The target is a bacterial protein containing a DUF4160 domain. The site considered here is largely helical, with flanking loops, and mixes exposed proline and tryptophan side chains with polar and charged ones. The binder is an antibody Fv, numbered sequentially along each chain. The structures and all effects on binding come from a predictive model's assessment of the interface, and none has been measured.

The target sequence is: MPFELKIPPPWRSQGWKVKVRDRERVEPPHVTILHKTTAWRLELRGGEFLDREPDPGRVPHQVIDWVRQNIEVFRSNWDRMYPENPLASRRPDCEDDESQEK

The starting Fv is: VH: EVQLVQSGAEVKKPGESLRISCKGSGYTLTSKAIEWVRQMPGKGLEWMGDILMFNSKTTYSPSFQGHVTISADKSISTAYLQWSSLKASDTAMYYCARYLYTDDGLAVYWGQGTLVTVSS VL: DIVMTQTPLSLPVTPGEPASISCKSSQSLLDPNSNINDLTWYLQKPGQSPQLLIYWASNRASGVPDRFSGSGSGTDFTLKISRVEAEDVGVYYCQNTLQAPKTFGQGTKLEIK

Predicted complex (target, then binder):
């Protein structure tokens, strides 16, 4: 089952949702920020966006701050939902460490 | 209840180093940003910078970049403000603060302040 | 950097009368992604740490009396006190909370005359 922590008003009524989805077993640990049909992935180790598209700049800074404020809740639920891919498991740093100065 | 408790007042000489602390109560502090604010005697509030506790990423006001170091120890829910070489102009009250978004809106918690006096 | 300008800097008020403080920013504080004006008001009472009054330009913080209200948008913001009480004495600050550096206004000292 996916895990959702309800984001506060006014973003809740604007259709913003934040979930740990239940089909991410091979993905880097992350939380998904949803608005209408658009989804962004924010990785749980460093609290940064995984993807350039869709543009992370479309997410209100207050939503990003709230996700980071609650990151330990999302981390715990990731480890519970993905016991074979927990945050303590190291992955190669091929994406986050290579993303500098572009 | 969320509280921020800062280290005690300091009297120092120019050129000395100093680290002051801001300790949070509660387990959720490790997921929060801690902000640092300076207030020089008789003057207004100045935003110095902040730190995200969960990953130790910092943002500095340009006025303070290179003059102070903001750091954290997540294991003890503590943020730090540090000078390698104090100046008399560093004499001020220093506050830490923390934002929390709730269903009832925004809450901001302030430490009690740490008075730093630097005199030759 | 966003410059925050408060007026007046000193505000003597008779108890029971209204008070009004202006805060102007050098750049818009409207976040286009959320349509929130990210402007915060604080009160610092004598000898105390600051305390939150208003966030997002017009939202009263929990526990703040309804005699305090905030308004404005873009670059022009106002804090109003409908009936000043003796306990309202202190220095009022506006702050840019949209983007770093999160600069403060100079402060407005409210005094009972």
């Amino acid at each position: 089952m996916p895990f959702e922590l309800k984001i506060p008003p006014p973003w809740r009524s604007q259709g913003w949702k934040v979930k740990v989805r239940d089909r991410e077993r091979v993905e880097p640990p992350h939380v998904t920020i949803l608005h209408k049909t658009t989804a962004w992935r924010l990785e749980l180790r460093g609290g940064e966006f995984l993807d350039r598209e869709p543009d992370p700049g479309r997410v209100p800074h207050q939503v990003i701050d709230w996700v980071r404020q609650n990151i330990e809740v999302f981390r715990s639920n990731w480890d519970r939902m993905y016991p074979e891919n927990p945050l303590a498991s190291r992955r190669p740093d091929c994406e986050d460490d290579e993303s500098q100065e572009k | 209840e969320v509280q921020l408790v800062q280290s005690g007042a300091e009297v120092k000489k120019p050129g000395e180093s100093l680290r002051i602390s801001c300790k949070g109560s509660g387990y959720t502090l490790t997921s929060k940003a801690i902000e640092w604010v300076r207030q020089m005697p008789g003057k207004g509030l100045e935003w110095m910078g902040d730190i995200l506790m969960f990953n130790s990423k910092t943002t500095y006001s340009p006025s303070f970049q290179g003059h102070v170091t903001i750091s954290a120890d997540k294991s003890i829910s503590t943020a730090y403000l540090q000078w390698s070489s104090l100046k008399a102009s560093d004499t001020a009250m220093y506050y830490c603060a923390r934002y929390l978004y709730t269903d009832d809106g925004l809450a901001v918690y302030w430490g009690q302040g740490t008075l730093v006096t630097v005199s030759s | 950097d966003i410059v925050m300008t408060q007026t007046p800097l000193s505000l003597p008020v008779t108890p029971g009368e209204p008070a009004s403080i202006s805060c102007k920013s050098s750049q818009s504080l409207l976040d286009p992604n959320s349509n929130i004006n990210d402007l915060t008001w604080y009160l610092q009472k004598p000898g105390q740490s600051p305390q939150l009054l208003i966030y997002w330009a017009s939202n009263r913080a929990s526990g703040v009396p309804d005699r305090f209200s905030g308004s404005g948008s873009g670059t022009d913001f106002t804090l109003k006190i409908s009936r000043v009480e003796a306990e309202d004495v202190g220095v009022y600050y506006c702050q840019n909370t949209l983007q770093a550096p999160k600069t403060f206004g100079q402060g407005t000292k409210l005094e009972i005359k």

The site comprises target residues Ile7 to Gln14, a loop from Arg45 to Glu48, and a mostly helical stretch from Pro60 to Arg75. Below, binder residues are identified as heavy-chain or light-chain, and their partners belong to the target. Each variant is built on and compared with the template, the best design so far.

The first variant combines heavy-chain Leu52Ile with light-chain Asp38Gln/Thr97Ile. Asp38 hydrogen-bonds to target His61 and Gln62, while Leu52 and Thr97 only graze Arg68 and His61, respectively. Predicted binding is greatly reduced, and no reliable pose emerges. The longer glutamine or either β-branched isoleucine may fit poorly, but their effects cannot be separated.

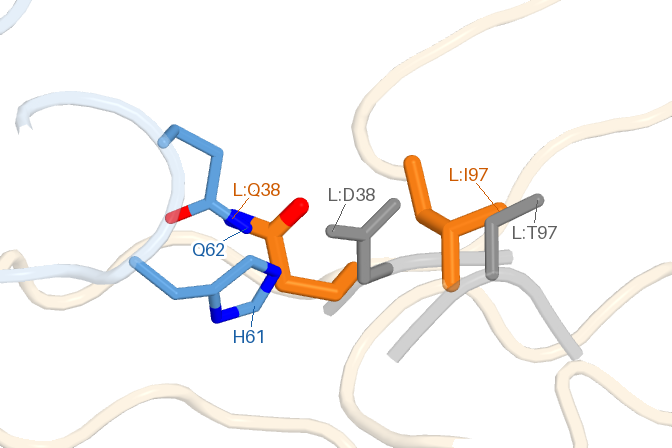
Light-chain Asp38Gln/Thr97Ile beside target His61 and Gln62, with old side chains gray, new ones orange and target residues blue. Throughout, dashed lines are the polar contacts of just the one model drawn; the text follows the consensus of the predictions, so the two can differ.

Heavy-chain Phe54Leu is next paired with light-chain Ser34Leu. Phe54 lies against Gly46, Gly47, Arg68, Ile71 and Arg75; Ser34 touches Pro60 and hydrogen-bonds to Gln62. Predicted binding again falls steeply, leaving the complex undefined. A branched leucine may suit neither the glycine-lined surface nor the small polar position.

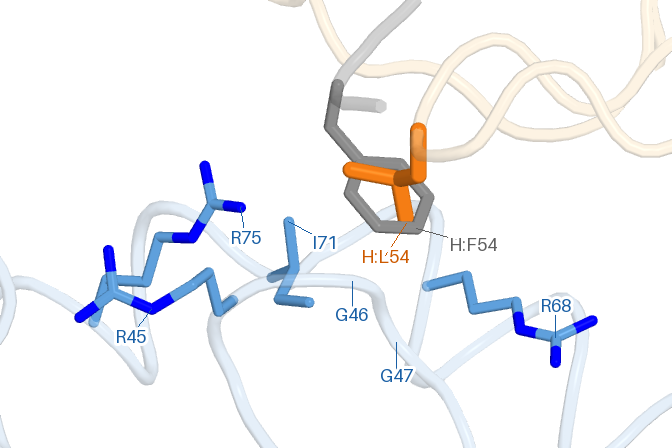
Heavy-chain Phe54Leu among target Gly46, Gly47, Arg68, Ile71 and Arg75.

Heavy-chain Tyr99Val with light-chain Asp38Pro replaces a tyrosine that skims Gln69 and the aspartate bonded to His61 and Gln62. Predicted binding is essentially unchanged, and the starting design remains the template. Val99 still skims Gln69, and Pro38 only brushes Gln62. The aspartate's hydrogen bonds therefore seem dispensable here, at least with a compact replacement.

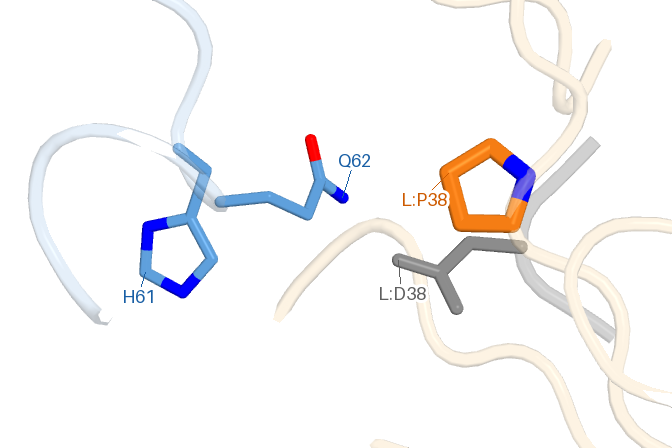
Light-chain Asp38Pro near target His61 and Gln62.

Heavy-chain Lys32Asn/Tyr101Phe alters residues that both contact and hydrogen-bond to Gln69, with Tyr101 also resting on Trp66. Predicted binding is improved, and this variant becomes the template. Asn32 keeps the contact but loses the bond, whereas Phe101 retains its backbone bond and now meets Pro8. Light-chain Ser34 and Trp56 gain contacts with Trp11 and Gln62, respectively. A ring without a hydroxyl may suit this nonpolar patch, although Asn32 could equally contribute.

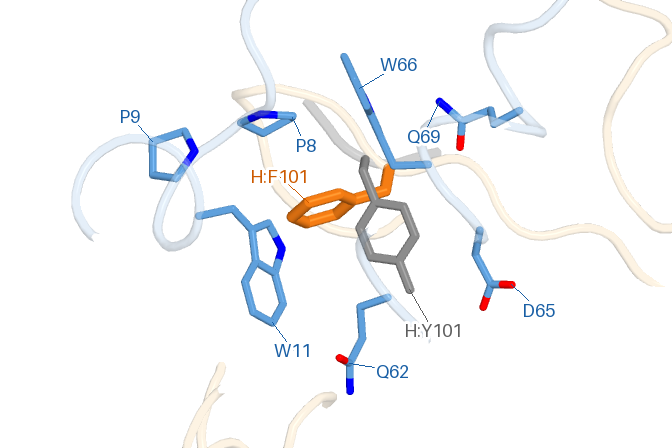
Heavy-chain Tyr101Phe with target Pro8, Trp11, Trp66 and Gln69.

Heavy-chain Ala33Lys/Phe54Met is then combined with light-chain Asp31Tyr. Ala33 has no consistent partner, Phe54 spans the glycine loop and adjacent helix, and Asp31 touches Pro60. Predicted binding improves, and all three mutations are carried forward.

The pose shifts. Tyr31 lies against Trp11, Pro60, His61 and Gln62 and hydrogen-bonds to His61, while Met54 retains Gly46, Arg68 and Ile71. Heavy-chain Leu52 gains contact with Arg68, and heavy-chain Asn55 and Tyr99 form bonds to Glu48 and Gln69, respectively; light-chain Asn33 releases Gly57, Arg58 and Pro60. The tyrosine's broad packing is a plausible source of the gain, which comes despite Lys33 approaching the like-charged Arg68.

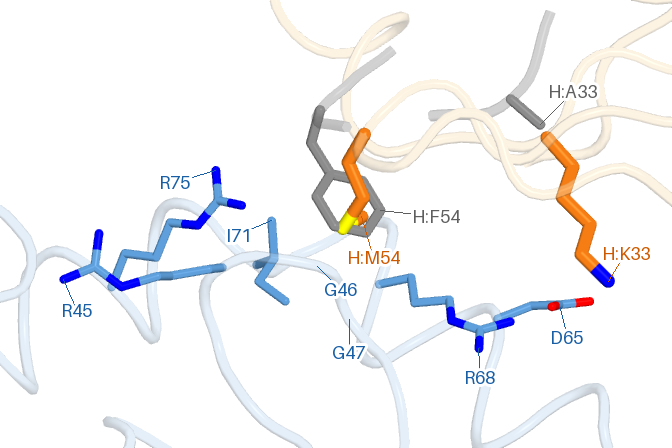
Heavy-chain Ala33Lys/Phe54Met near target Gly46, Asp65, Arg68 and Ile71.

In heavy-chain Asn32Tyr/Leu106Ile, the original residues make only glancing contact, with Gln69 and Gln62 respectively. Predicted binding is reduced, so the template stands. Tyr32 sits more firmly on Gln69 and Ile106 remains peripheral, but the backbone of heavy-chain Tyr99 loses its bond to Gln69, which may outweigh the added packing.

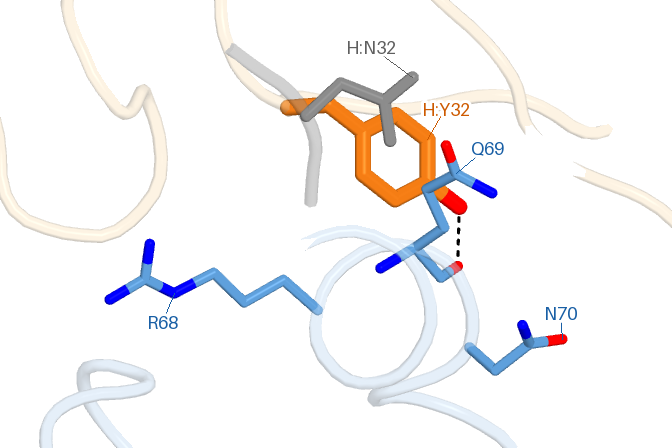
Heavy-chain Asn32Tyr beside target Arg68, Gln69 and Asn70.

Heavy-chain Leu29Phe/Met53Pro changes positions with no persistent target contact. The result is improved predicted binding and a new template. Neither new side chain reaches the target, although heavy-chain Ser31 gains Gln69 and Met54 loses Arg68. The contacts offer little explanation; better support or stiffening of CDR-H1 and CDR-H2 is one possibility.

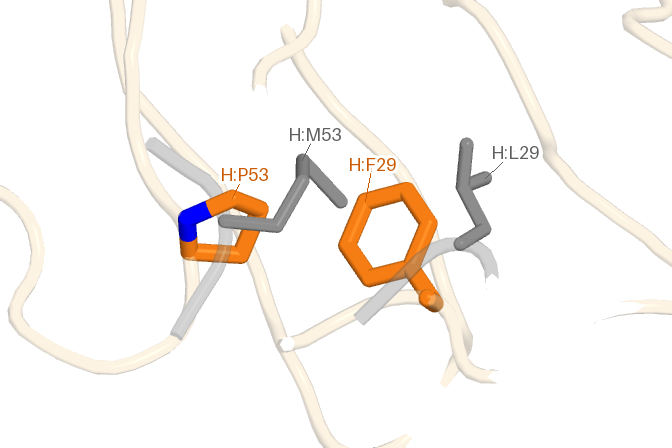
Heavy-chain Leu29Phe/Met53Pro, with no target residue close enough to draw.

Heavy-chain Leu52Gly/Phe101Ser is accompanied by light-chain Trp56Gln. Leu52 rests on Arg68, Phe101 now contacts Pro8, Trp11 and Trp66 besides bonding to Gln69, and Trp56 covers Pro10 and bonds to Gln62. Predicted binding is sharply reduced, with no dependable placement of the Fv. Removing so much nonpolar surface at once probably leaves the target's prolines and tryptophans without partners.

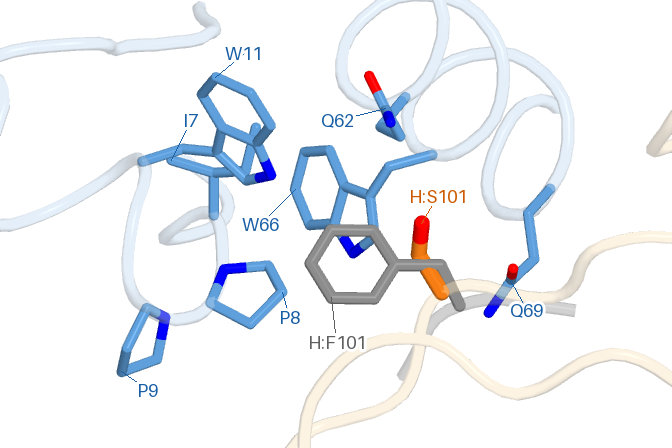
Heavy-chain Phe101Ser facing target Pro8, Trp11 and Trp66.

Heavy-chain Asn32Tyr/Leu100Lys/Leu106Ile revisits an earlier pair with one addition. Asn32 now sits against Gln69, Leu100 grazes it, and Leu106 has no regular partner. Predicted binding is improved, and the variant becomes the template. Tyr32 keeps the Gln69 contact, while Lys100 and Ile106 stay marginal. Heavy-chain Tyr99 now packs against and hydrogen-bonds to Asp65, although light-chain Ser34 loses a bond to Gln14. A repositioned CDR-H3 may be responsible. Because the template has also changed since the pair was first tried, Lys100 cannot take sole credit.

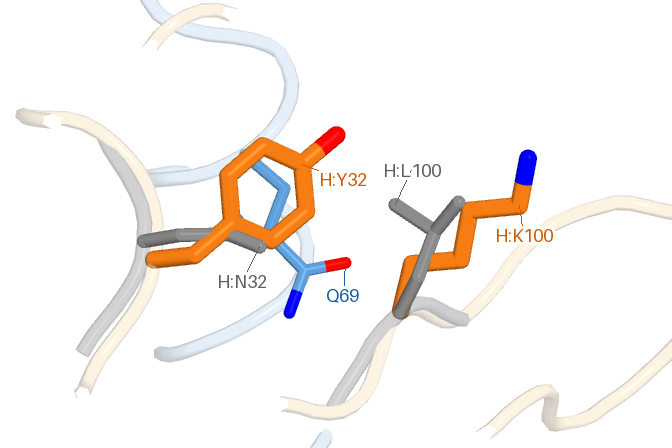
Heavy-chain Asn32Tyr/Leu100Lys near target Gln69.

Heavy-chain Tyr99Asn/Asp103Tyr is joined to light-chain Ser34Leu. Tyr99 engages Asp65 and Gln69, Asp103 forms a salt bridge with Arg12, and Ser34 brushes Trp11 and Gln14. A large reduction in predicted binding follows, and the pose is uncertain. Asparagine is probably too short to reproduce the tyrosine's contacts, and Tyr103 offers Arg12 no countercharge.

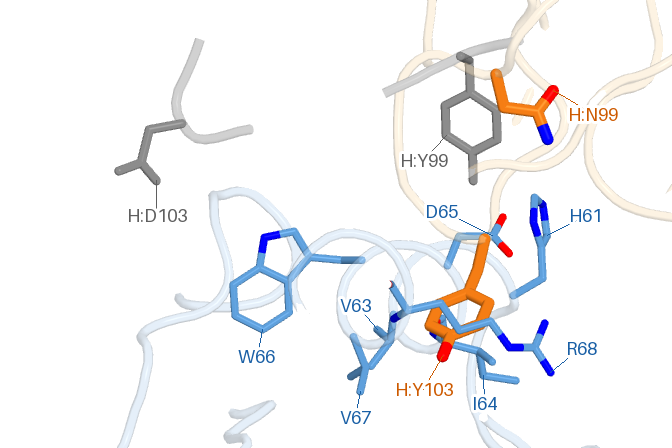
Heavy-chain Tyr99Asn/Asp103Tyr, laid onto the template's pose, with target His61, Asp65, Trp66 and Arg68.

Heavy-chain Leu52Glu/Asp103Asn with light-chain Tyr31Lys alters the Arg68 contact, the Arg12 salt bridge and the ring lying on Trp11, Pro60 and His61. Predicted binding is much reduced, and the model settles on no pose. Any attraction between Glu52 and Arg68 apparently fails to repay the loss of packing and of the acidic side chain at 103.

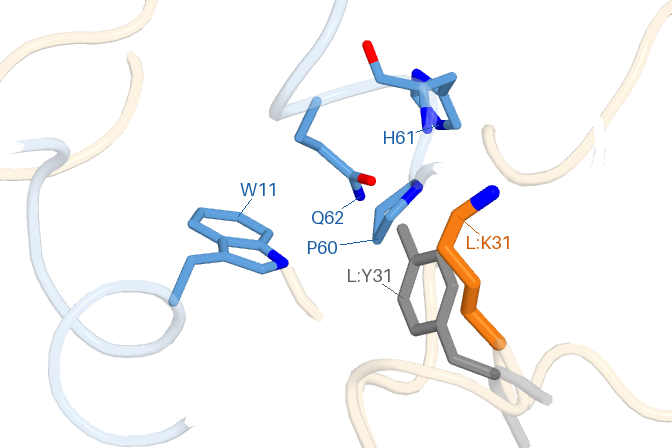
Light-chain Tyr31Lys beside target Trp11, Pro60, His61 and Gln62.

In heavy-chain Lys57Pro/Tyr99Phe with light-chain Asn33Pro, Tyr99 is the well-engaged residue, bonded to Asp65 and Gln69; Lys57 and Asn33 merely skim Glu48 and Gln14. Predicted binding drops heavily, without a trustworthy complex. Phenylalanine lacks the hydroxyl to bond with Asp65, and either proline could distort its loop.

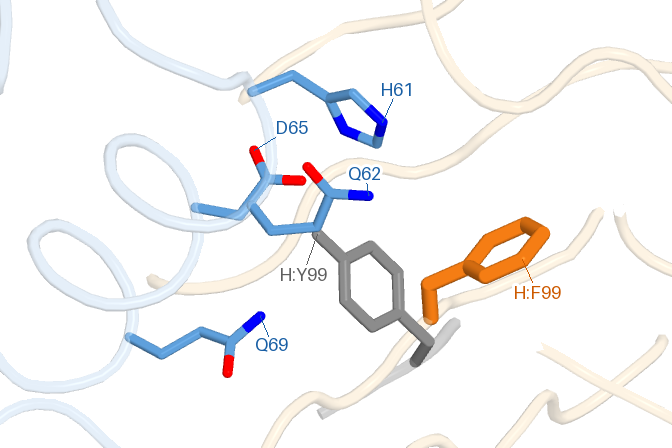
Heavy-chain Tyr99Phe near target Asp65 and Gln69.

Heavy-chain Asn55Leu and light-chain Asp38Glu both replace hydrogen-bonding residues: Asn55 bonds to Glu48 and the Gly46 backbone, and Asp38 to His61 and Gln62. Predicted binding is strongly reduced. Leu55 lies along Gly46 to Glu48 without bonding, and Glu38 keeps only Gln62, although heavy-chain Lys33 gains a salt bridge to Asp65. Burying the loop's polar groups against leucine is probably costly. Since proline was tolerated at 38, any penalty there may reflect excess length more than a missing bond.

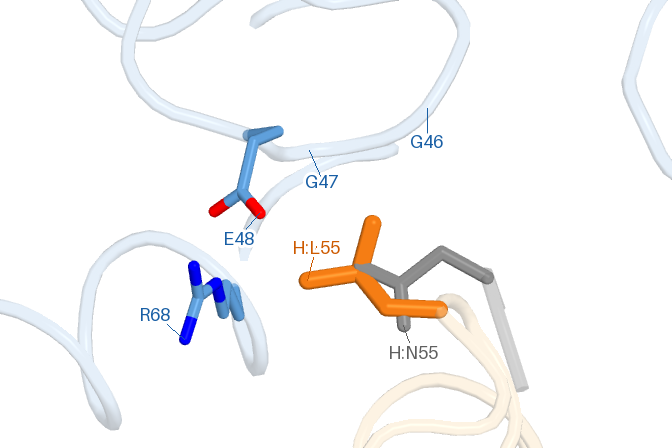
Heavy-chain Asn55Leu against target Gly46, Gly47 and Glu48.

Heavy-chain Met54Phe/Tyr99Phe is tested with light-chain Tyr31Asp. Met54 contacts Gly46 and Ile71, Tyr99 holds Asp65 and Gln69, and Tyr31 covers Trp11, Pro60 and His61. Here too, predicted binding is greatly reduced. Phe54 adds Gly47, but Phe99 loses Asp65 and Asp31 makes only faint contacts. Light-chain Asn33 returns to its starting partners, suggesting that the earlier shift in pose is partly undone when both tyrosines are removed.

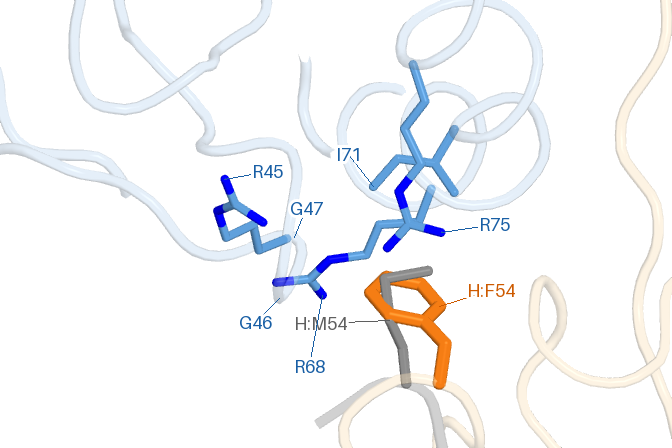
Heavy-chain Met54Phe with target Gly46, Gly47 and Ile71.

Heavy-chain Ser31Thr/Lys33Arg is combined with light-chain Thr97Arg. Ser31 touches Gln69 and bonds to the Arg68 backbone, Lys33 lies near Arg68, and the Thr97 backbone bonds to His61. Predicted binding is reduced. Arg33 forms a salt bridge with Asp65, but the bonds at 31 and 97 disappear, and heavy-chain Tyr99 loses both Asp65 and Gln69. The arginine may displace the tyrosine from Asp65, making the salt bridge a poor exchange.

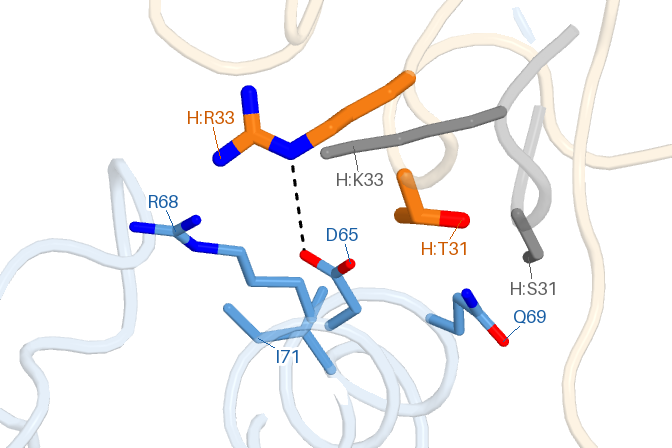
Heavy-chain Ser31Thr/Lys33Arg near target Asp65, Arg68 and Gln69.

Heavy-chain Tyr99Glu/Ile106Val changes the partner of Asp65 and a residue at the edge of Gln62. Predicted binding is severely reduced, and no credible pose is obtained. Repulsion between Glu99 and Asp65 seems a likelier cause than the modest trimming at 106.

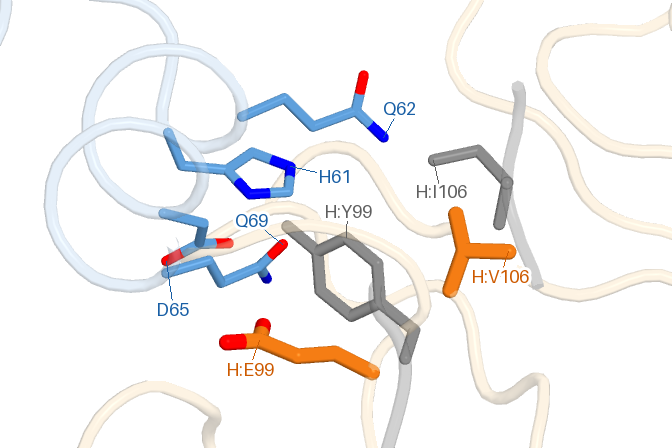
Heavy-chain Tyr99Glu/Ile106Val, laid onto the template's pose, with target Gln62, Asp65 and Gln69.

Heavy-chain Met54Phe/Phe101Tyr restores two starting residues, replacing the methionine on Gly46 and Ile71 and the ring on Pro8, Trp11 and Trp66. Predicted binding is reduced. Phe54 additionally reaches Arg45 and Arg75, Tyr101 bonds to the backbone of Pro8 and Pro9, and heavy-chain Lys33 pairs with Asp65, while heavy-chain Ser31 loses its bond to Arg68. The richer contacts do not account for the decline, although the larger side chains may disturb the fit.

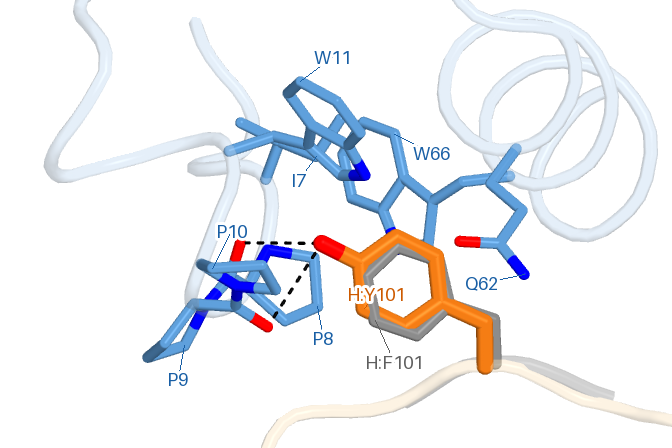
Heavy-chain Met54Phe/Phe101Tyr, viewed at position 101 with target Pro8, Pro9, Trp11 and Trp66.

The best design is therefore the template established by heavy-chain Asn32Tyr/Leu100Lys/Leu106Ile. Relative to the start, it carries heavy-chain Leu29Phe/Lys32Tyr/Ala33Lys/Met53Pro/Phe54Met/Leu100Lys/Tyr101Phe/Leu106Ile and light-chain Asp31Tyr. Its predicted binding is greatly improved, and its interface is modelled with confidence.

Its sequence is: VH: EVQLVQSGAEVKKPGESLRISCKGSGYTFTSYKIEWVRQMPGKGLEWMGDILPMNSKTTYSPSFQGHVTISADKSISTAYLQWSSLKASDTAMYYCARYKFTDDGIAVYWGQGTLVTVSS VL: DIVMTQTPLSLPVTPGEPASISCKSSQSLLYPNSNINDLTWYLQKPGQSPQLLIYWASNRASGVPDRFSGSGSGTDFTLKISRVEAEDVGVYYCQNTLQAPKTFGQGTKLEIK

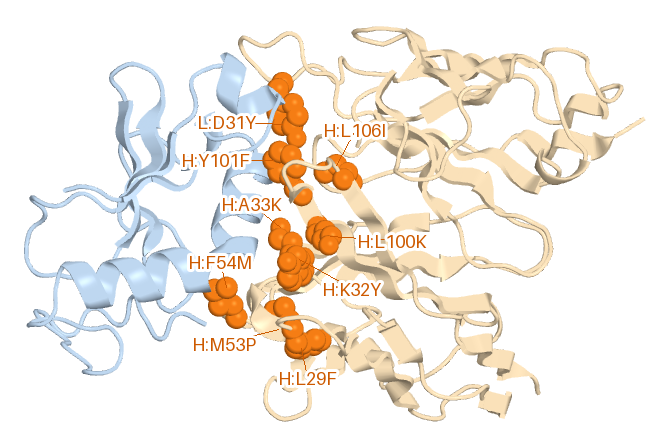
The final complex, with the target pale blue, the binder pale orange and side chains that differ from the start as orange spheres.

Taken together, the predictions favor aromatic cover for the target's prolines and tryptophans: heavy-chain Phe101 on Pro8, Trp11 and Trp66, light-chain Tyr31 on Trp11, Pro60 and His61, and light-chain Trp56 on Pro10. Around these they favor specific polar partners, namely heavy-chain Tyr99 for Asp65 in the shifted pose, Asp103 for Arg12, Asn55 for Gly46 and Glu48, and Ser31 for the Arg68 backbone. Heavy-chain Leu52 and the flexible Met54 supply packing against Arg68 and Ile71, and a compact residue suits light-chain position 38 beside His61 and Gln62.

The predictions disfavor shrinking or charging the aromatic positions, placing an acid opposite Asp65, neutralizing the partner of Arg12, and putting leucine at heavy-chain 55 or light-chain 34. Because every variant changes several residues, these preferences remain inferences. Added contacts or salt bridges do not by themselves improve predicted binding, particularly when existing hydrogen bonds to the helix from Asp65 to Gln69 are given up.